# Nanobody mutations against a bacterial enamine/imine deaminase

The target is a bacterial enamine/imine deaminase: MSKKEILNTDKAPAAIGPYNQAIKAGNTLYVSGQIPLVPETMELISTGVKDEAHQVLKNVEAILSNAGYSFQDVVKASIFLSDMDNFALVNEVYAEYFKEAQPARECVAVKTLPKNVNVEISVIAWKD

The starting binder is a nanobody, numbered sequentially along its chain: QVQLVESGGGLVRPGGSLRLSCAASGSISSLASVGWYRQAPGKQRELVARITKYGTTVYADSVKGRFTISRDNAKNAVYLQMNSLKPEDTAVYYCNAFEGEGGEDSYWGQGTQVTVSS

Structure prediction before any mutation:
Amino acid sequence: MSKKEILNTDKAPAAIGPYNQAIKAGNTLYVSGQIPLVPETMELISTGVKDEAHQVLKNVEAILSNAGYSFQDVVKASIFLSDMDNFALVNEVYAEYFKEAQPARECVAVKTLPKNVNVEISVIAWKD
Amino acid sequence: QVQLVESGGGLVRPGGSLRLSCAASGSISSLASVGWYRQAPGKQRELVARITKYGTTVYADSVKGRFTISRDNAKNAVYLQMNSLKPEDTAVYYCNAFEGEGGEDSYWGQGTQVTVSS
């Protein structure tokens, strides 16, 4: 059994709770759900749902890159929305990042997300 | 609602040390996460180090091995021990705290100047 590797980067929002940005177990990388915090300021994007989705996916990208992965290595994406009415806008942004490789996906609306954001995304990545 | 006060900044020669302190108006033990950020003239603010109340830490690559963040609930403070200081560490250092992971607020201090020069 390969060892767990803890991965954190200052290019994504630092943890604000009992979690790490990512855990690598063997060839599989588990990325914590990202919300639209700006890494440098730790302020939330509040300029609209598409801007939130972009910041979320930039945070995911930073975590993947730090671990030597890319969006093409993502095998599962979980999208959490504050309201399913935001799906089309979020999906438009999501498609920009997953244009070349589409992972397994789930998308649900929930009652409340951390810090009352509108978008949270987590991913699982794998590569040989 | 939470007020953060930084202290311990100053002028130091290269290779020297400083210890920054961040004190909170309430109990530091109730804050989910506290971190240090810095901004040098003409640059974007950047993470230096952050610690959660559960002990998880993260450091910027540029300070790993030289800086240590710690949390002392008995003294109601979060510290940044800065060793082997370099001129590029010159910046205003800000304390930031997240009160909680839910809908709670986050807060910034006013900053403390650190200058590393011959």
């Amino acid at each position: 059994m390969s060892k767990k590797e803890i991965l954190n980067t200052d290019k994504a929002p630092a943890a604000i709770g009992p979690y790490n940005q990512a855990i690598k177990a063997g060839n599989t990388l588990y990325v914590s759900g990202q919300i639209p915090l700006v890494p440098e300021t730790m302020e939330l994007i509040s300029t609209g749902v598409k801007d939130e989705a972009h910041q979320v996916l930039k945070n995911v990208e930073a975590i993947l890159s730090n671990a030597g992965y890319s969006f093409q290595d993502v095998v599962k994406a979980s999208i959490f929305l504050s309201d399913m009415d935001n799906f089309a806008l979020v999906n438009e942004v999501y498609a920009e990042y997953f244009k070349e490789a589409q992972p397994a996906r789930e998308c649900v609306a929930v009652k409340t997300l951390p810090k009352n954001v509108n978008v949270e995304i987590s991913v699982i990545a794998w590569k040989d | 609602q939470v007020q953060l006060v930084e202290s311990g900044g100053g002028l130091v020669r290269p290779g020297g040390s400083l210890r920054l302190s961040c004190a909170a108006s309430g109990s530091i033990s109730s804050l989910a996460s506290v971190g240090w950020y810095r901004q040098a003239p003409g640059k974007q603010r950047e993470l230096v180090a952050r610690i959660t109340k559960y002990g998880t830490t993260v450091y910027a690559d540029s300070v790993k091995g030289r800086f240590t963040i710690s949390r002392d609930n008995a003294k109601n403070a979060v510290y940044l021990q800065m060793n082997s200081l370099k001129p590029e560490d010159t910046a205003v250092y800000y304390c930031n705290a997240f009160e909680g992971e839910g809908g709670e607020d986050s807060y910034w201090g006013q900053g403390t100047q650190v200058t590393v020069s011959s």

All structures and effects on binding described here are computed, and none is measured.

## Across the three CDR loops

Problem 1. What does A32K, in the binder's CDR1, do to the starting design?

Solution. It comes out behind in the prediction. Ala32 only grazes target Ile16, and with lysine the complex cannot be modelled reliably. A long, charged side chain may fit poorly beside this hydrophobic residue.

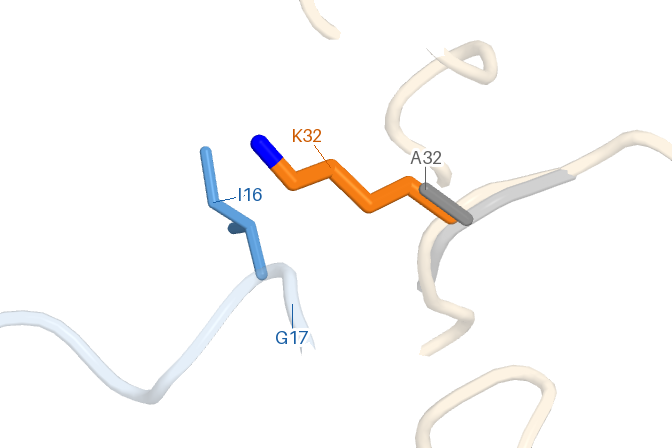
A32K overlaid on the earlier pose near target Ile16 and Gly17, with the old side chain gray, the new one orange and target residues blue. Dashes in these pictures mark polar contacts in a single prediction; the description keeps to bonds found in a majority of the models.

Problem 2. How does F98Y, in CDR3, compare?

Solution. The prediction puts it behind. Phe98 nestles among target Ile16, Leu37, Met42 and Lys115, whereas the tyrosine design finds no dependable placement. The added hydroxyl may lack a partner in these largely nonpolar surroundings.

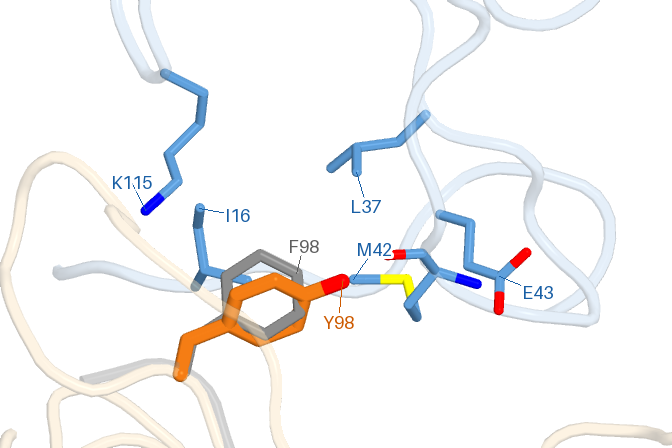
F98Y overlaid on the earlier pose, with target Ile16, Leu37, Met42 and Lys115.

Problem 3. What follows from Y54Q, in CDR2?

Solution. This design comes out behind in the prediction. Tyr54 lies against target Gly17 and Pro18, and with glutamine the binding position becomes uncertain. Glycine and proline offer a surface well suited to an aromatic ring, which a flexible amide probably covers less well.

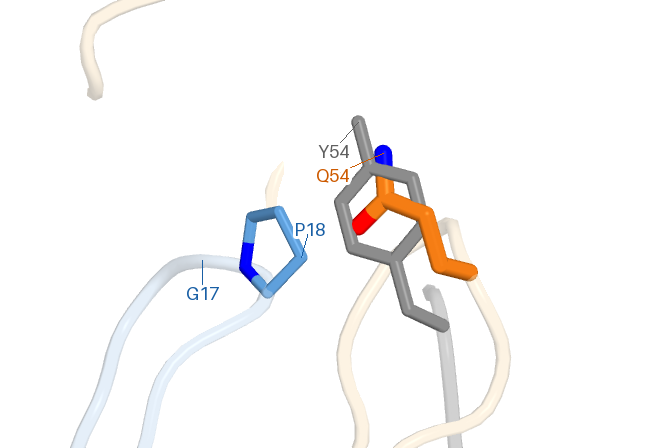
Y54Q beside target Gly17 and Pro18.

Problem 4. Where does G100D, in CDR3, leave the design?

Solution. It comes out about level in the prediction, and the starting design remains the running best. The backbone of Gly100 hydrogen-bonds to target Lys115, while Asp100 only brushes that lysine and forms no salt bridge. Binder Ser33 and Gly102 each lose a hydrogen bond, and Glu101 leaves target Ile16. The contacts do not explain why these losses cost so little.

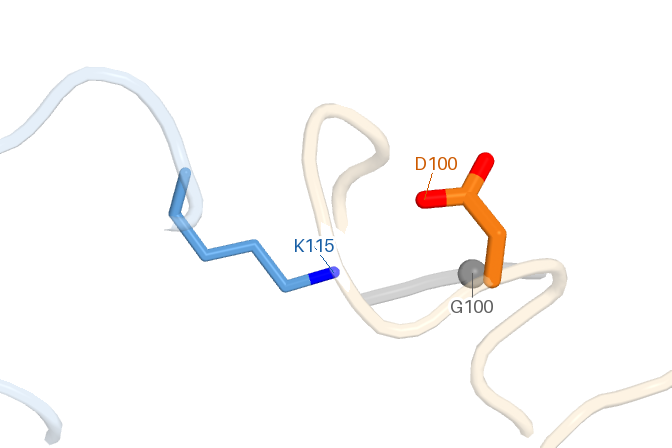
G100D beside target Lys115.

Problem 5. What happens when A32V and S33G in CDR1 accompany G100S in CDR3?

Solution. Together they come out behind in the prediction, with no trustworthy arrangement of the complex. Beforehand, Ala32 skims target Ile16, Ser33 touches it and hydrogen-bonds to the backbone of target Ala15, and Gly100 bonds to target Lys115. Glycine removes the serine hydroxyl, but no mutation can be blamed individually.

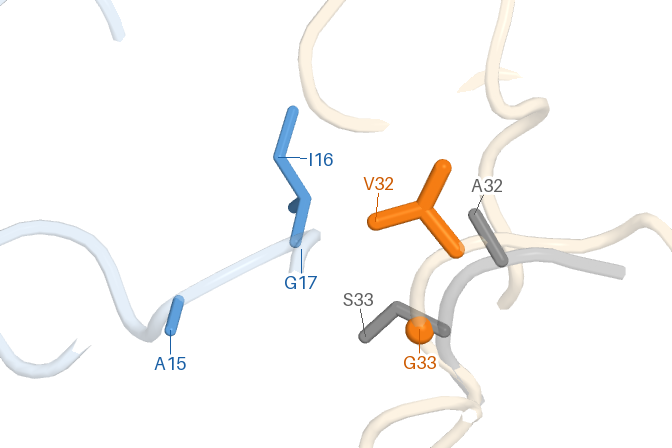
A32V and S33G overlaid on the earlier pose, with target Ala15, Ile16 and Gly17.

Problem 6. How does E101L, in CDR3, fare?

Solution. In the prediction it falls behind. Glu101 rests against target Ile16 and Gly17, and the leucine design has no clear binding position. Leucine might seem a natural neighbour for isoleucine, but this spot may prefer an unbranched chain whose polar tip can reach water.

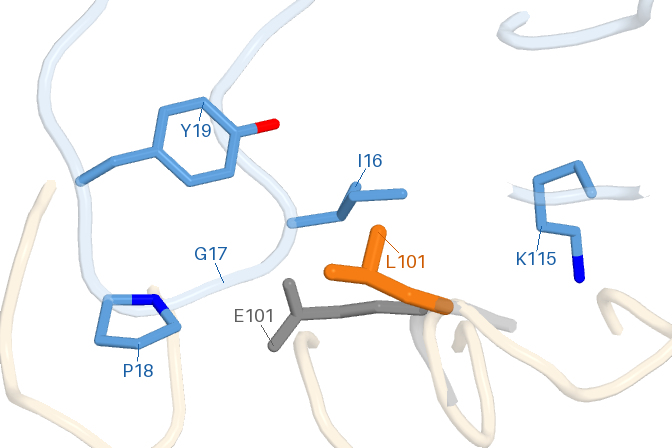
E101L near target Ile16, Gly17, Pro18 and Lys115.

## CDR2 and the neighbouring loops

Problem 7. What is the effect of Y54W, in CDR2?

Solution. It comes out ahead in the prediction and becomes the running best. Trp54 meets target Gly17 and Pro18, as tyrosine does, and binder Glu101 gains a hydrogen bond between its backbone and that of target Lys115. The broader ring plausibly covers the glycine and proline more fully, which fits the result with glutamine.

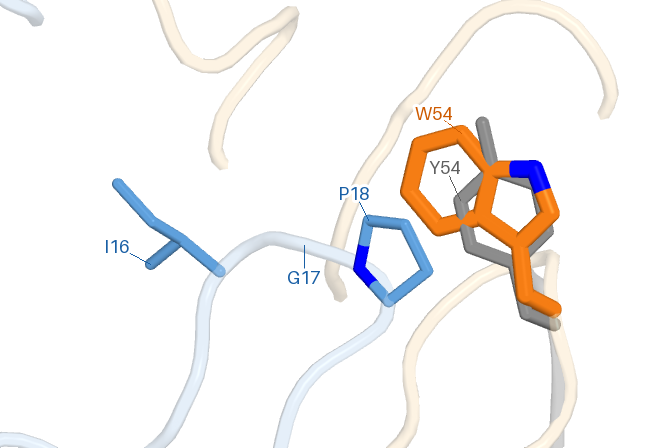
Y54W beside target Ile16, Gly17 and Pro18.

Problem 8. With Trp54 carried forward, what do W54F, E101S and G103N do together?

Solution. The design comes out far behind in the prediction, and its placement is unreliable. In the running best, Trp54 covers target Gly17 and Pro18, Glu101 links target Ile16, Gly17 and Lys115, and Gly103 lightly meets target Lys115 and Asn116. Shrinking two contacting side chains may matter, but the effects cannot be separated.

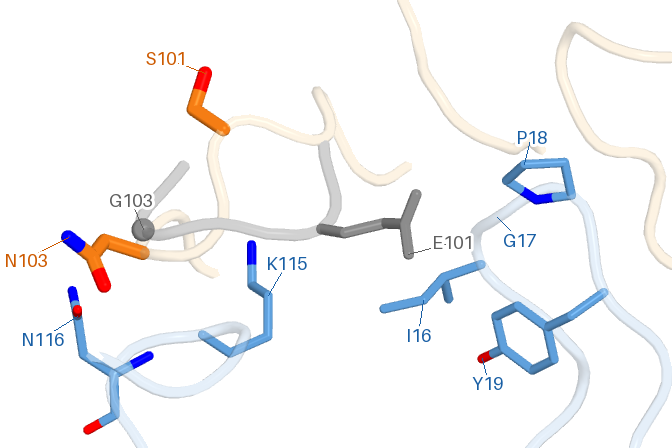
E101S and G103N overlaid on the earlier pose, with target Ile16, Gly17, Lys115 and Asn116.

Problem 9. How does the combination of S33N, G102K and G103S compare?

Solution. The prediction leaves it far behind the running best, and no convincing complex emerges. The mutations replace Ser33, next to target Ala15 and Ile16, and two glycines beside target Lys115, of which Gly102 hydrogen-bonds to it. A new lysine could repel the target's own, although that is only one possible cause.

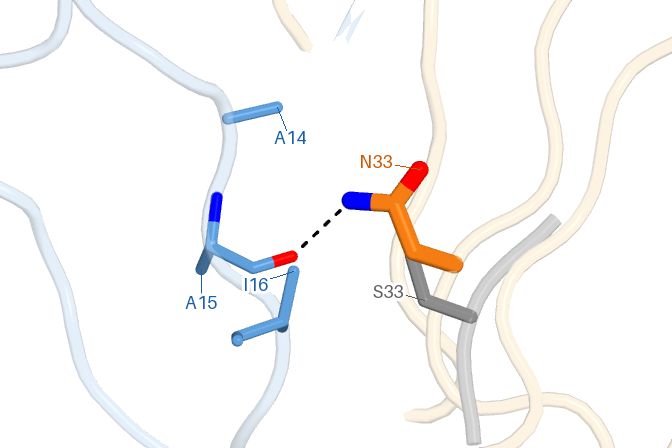
S33N near target Ala14, Ala15 and Ile16.

Problem 10. What results from V58N, G100R and E101Y?

Solution. These also come out far behind in the prediction. In the running best, Val58 touches target Asn8 and Ala14, and Gly100 and Glu101 hydrogen-bond to target Lys115 through their backbones. The new design cannot be positioned with confidence. Added bulk and positive charge near that lysine may contribute, as may the polar residue at 58.

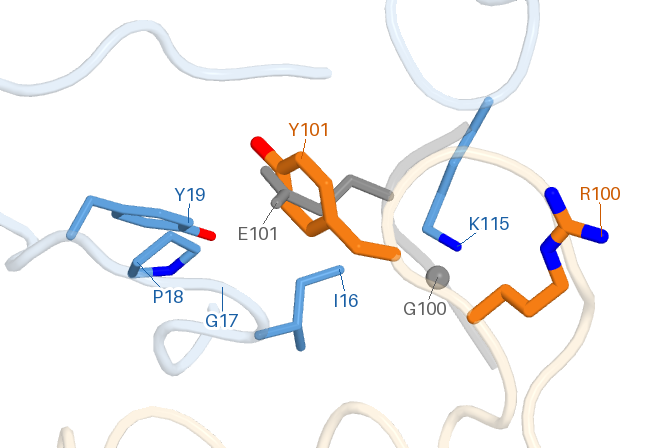
E101Y and G100R near target Ile16, Gly17, Pro18 and Lys115.

## The base of CDR3 and the edge of CDR2

Problem 11. What does F98W do on its own?

Solution. It comes out behind in the prediction. Trp98 keeps the phenylalanine's contacts with target Ile16, Leu37 and Lys115 but loses Met42, and binder Glu101 gives up its backbone bond to target Lys115. In this version of the loop, the larger ring seems to disturb the fit.

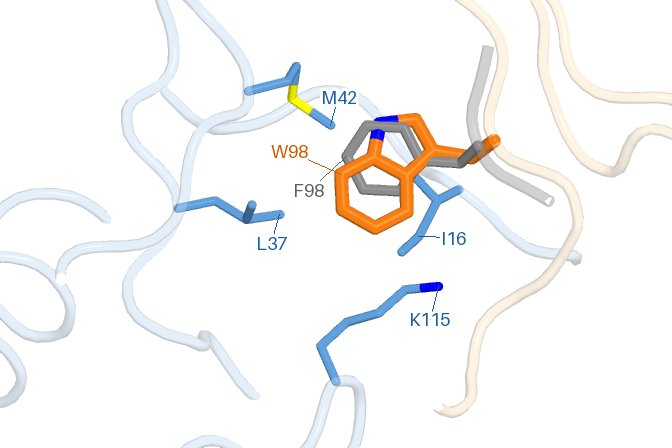
F98W among target Ile16, Leu37, Met42 and Lys115.

Problem 12. How does V58L, in CDR2, fare?

Solution. Leucine comes out ahead in the prediction, so the running best now carries Trp54 and Leu58. Val58 reaches target Asn8 and Ala14, and Leu58 keeps both while adding Thr9. Its extra carbon probably lets it span more of this loop without introducing a polar group.

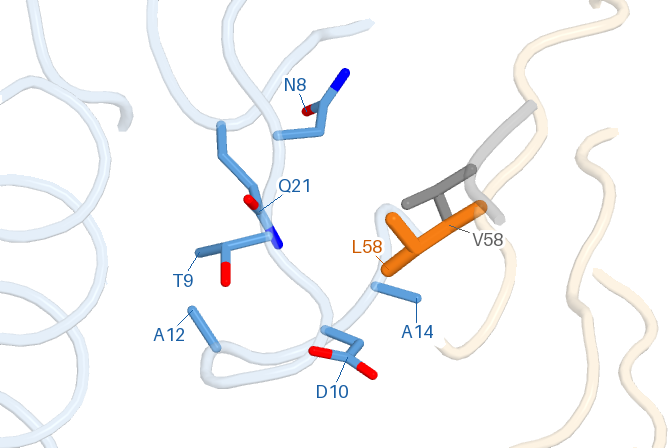
V58L near target Asn8, Thr9, Asp10 and Ala14.

## CDR3 and the target loop around Lys115

Problem 13. What happens with F98W, G102F and G103L together?

Solution. The prediction places this design behind. Trp98 retains all of the phenylalanine's partners. Phe102 reaches target Thr112 and Pro114 but keeps only part of the glycine's hydrogen bonding to Lys115. Leu103 presses against target Lys115 and Asn116, which glycine only skims, and binder Thr52 picks up target Ile16.

Meanwhile, binder Ser33 and Glu101 lose their hydrogen bonds to target Ala15 and Lys115, respectively. Broader contact does not guarantee a better prediction.

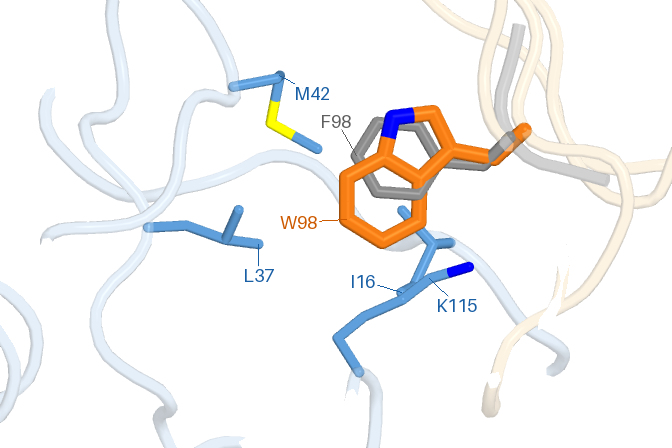
F98W, one mutation in this design, among target Ile16, Leu37, Met42 and Lys115.

Problem 14. What is the effect of F98G?

Solution. It comes out far behind in the prediction. Gly98 has no lasting contact where phenylalanine meets target Ile16, Leu37, Met42 and Lys115. Binder Ser33 also loses target Ala15 and Ile16, and Glu101 loses target Gly17. The ring appears both to fill a hydrophobic space and to support neighbouring contacts.

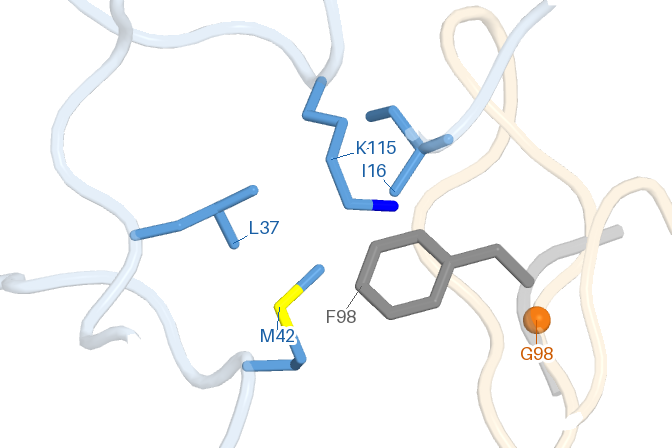
F98G with target Ile16, Leu37, Met42 and Lys115.

Problem 15. How does G102F compare when made alone?

Solution. In the prediction it lands far behind. Gly102 hydrogen-bonds to target Lys115, whereas Phe102 merely brushes Lys115 and Ile16. Binder Gly103 gains a backbone bond to that lysine, but Glu101 and Glu104 lose theirs, and Phe98 leaves target Leu37. Glycine probably permits a loop shape that favors these bonds. The milder setback in Problem 13 suggests that neighbouring mutations can partly accommodate the ring.

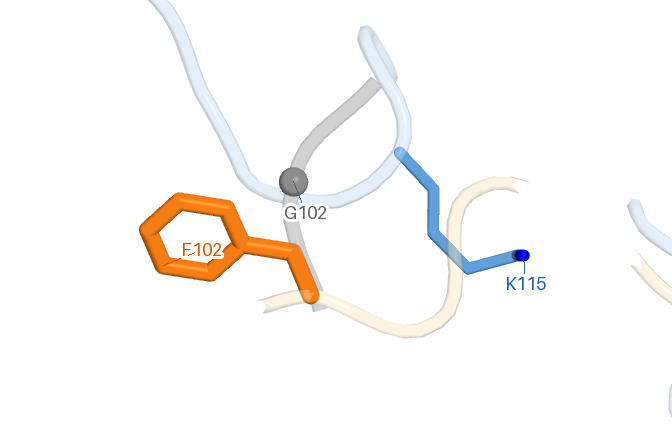
G102F beside target Lys115.

Problem 16. What do T57I in CDR2 and F98W and G103L in CDR3 do together?

Solution. They come out ahead in the prediction and are carried forward. Neither Thr57 nor Ile57 makes a lasting target contact. Trp98 keeps target Ile16, Leu37, Met42 and Lys115, while Leu103 turns the glycine's slight touch into packing against target Thr112, Lys115 and Asn116. Binder Thr52 gains target Ile16, and Leu58 gains target Asp10. Ser33, Glu101 and Gly102 each lose a hydrogen bond.

The added packing may outweigh those losses, but no single mutation earns the credit. Tryptophan alone comes out behind in Problem 11, so its value seems to depend on context. This design differs from that of Problem 13 both in keeping Gly102 and in carrying Ile57.

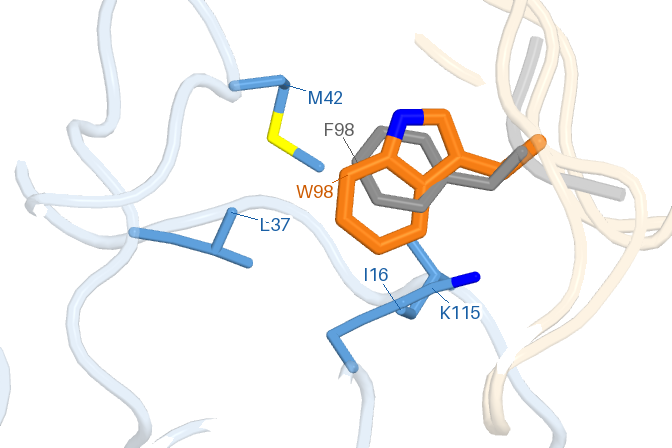
F98W, one mutation in this design, with target Ile16, Leu37, Met42 and Lys115.

## The whole interface

The best design overall carries Y54W, T57I, V58L, F98W and G103L: QVQLVESGGGLVRPGGSLRLSCAASGSISSLASVGWYRQAPGKQRELVARITKWGTILYADSVKGRFTISRDNAKNAVYLQMNSLKPEDTAVYYCNAWEGEGLEDSYWGQGTQVTVSS

It comes out far ahead of the starting design in the prediction, with moderate confidence in the modelled interface. The framework contributes too: binder Tyr37 rests against target Glu40 and Met42, and the backbone of Asp61 hydrogen-bonds to target Asp10, though this brings like charges close together.

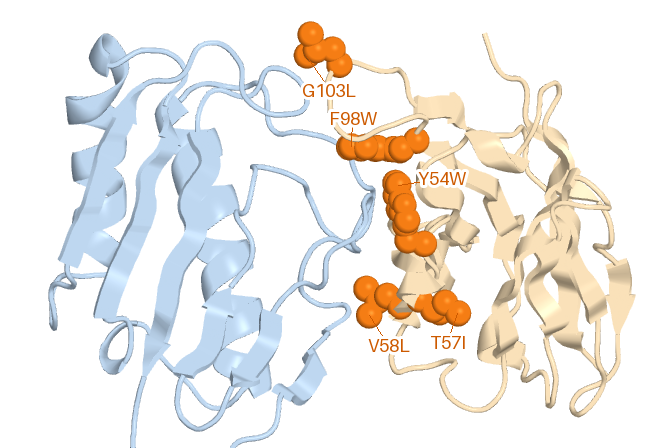
The final complex, with the target pale blue, the binder pale orange and the side chains that differ from the start as orange spheres.

## What the target wants from a binder

The predictions favor an aromatic ring at binder position 98, among target Ile16, Leu37, Met42 and Lys115. Phenylalanine serves, while tryptophan comes out ahead only alongside Ile57 and Leu103. They also favor tryptophan at 54 over target Gly17 and Pro18, and leucine at 58 along the target loop from Asn8 to Ala14.

Around target Lys115, they favor a CDR3 that offers backbone hydrogen bonds, with Gly102 retained and Glu101 lying against target Ile16 and Gly17. Leucine at 103 adds packing, though it is never tested alone.

The predictions argue against lysine at 32, glutamine at 54, tyrosine or glycine at 98, leucine at 101 and phenylalanine at 102. Adding positive charge near target Lys115 also looks unpromising, but that evidence comes only from combined mutations.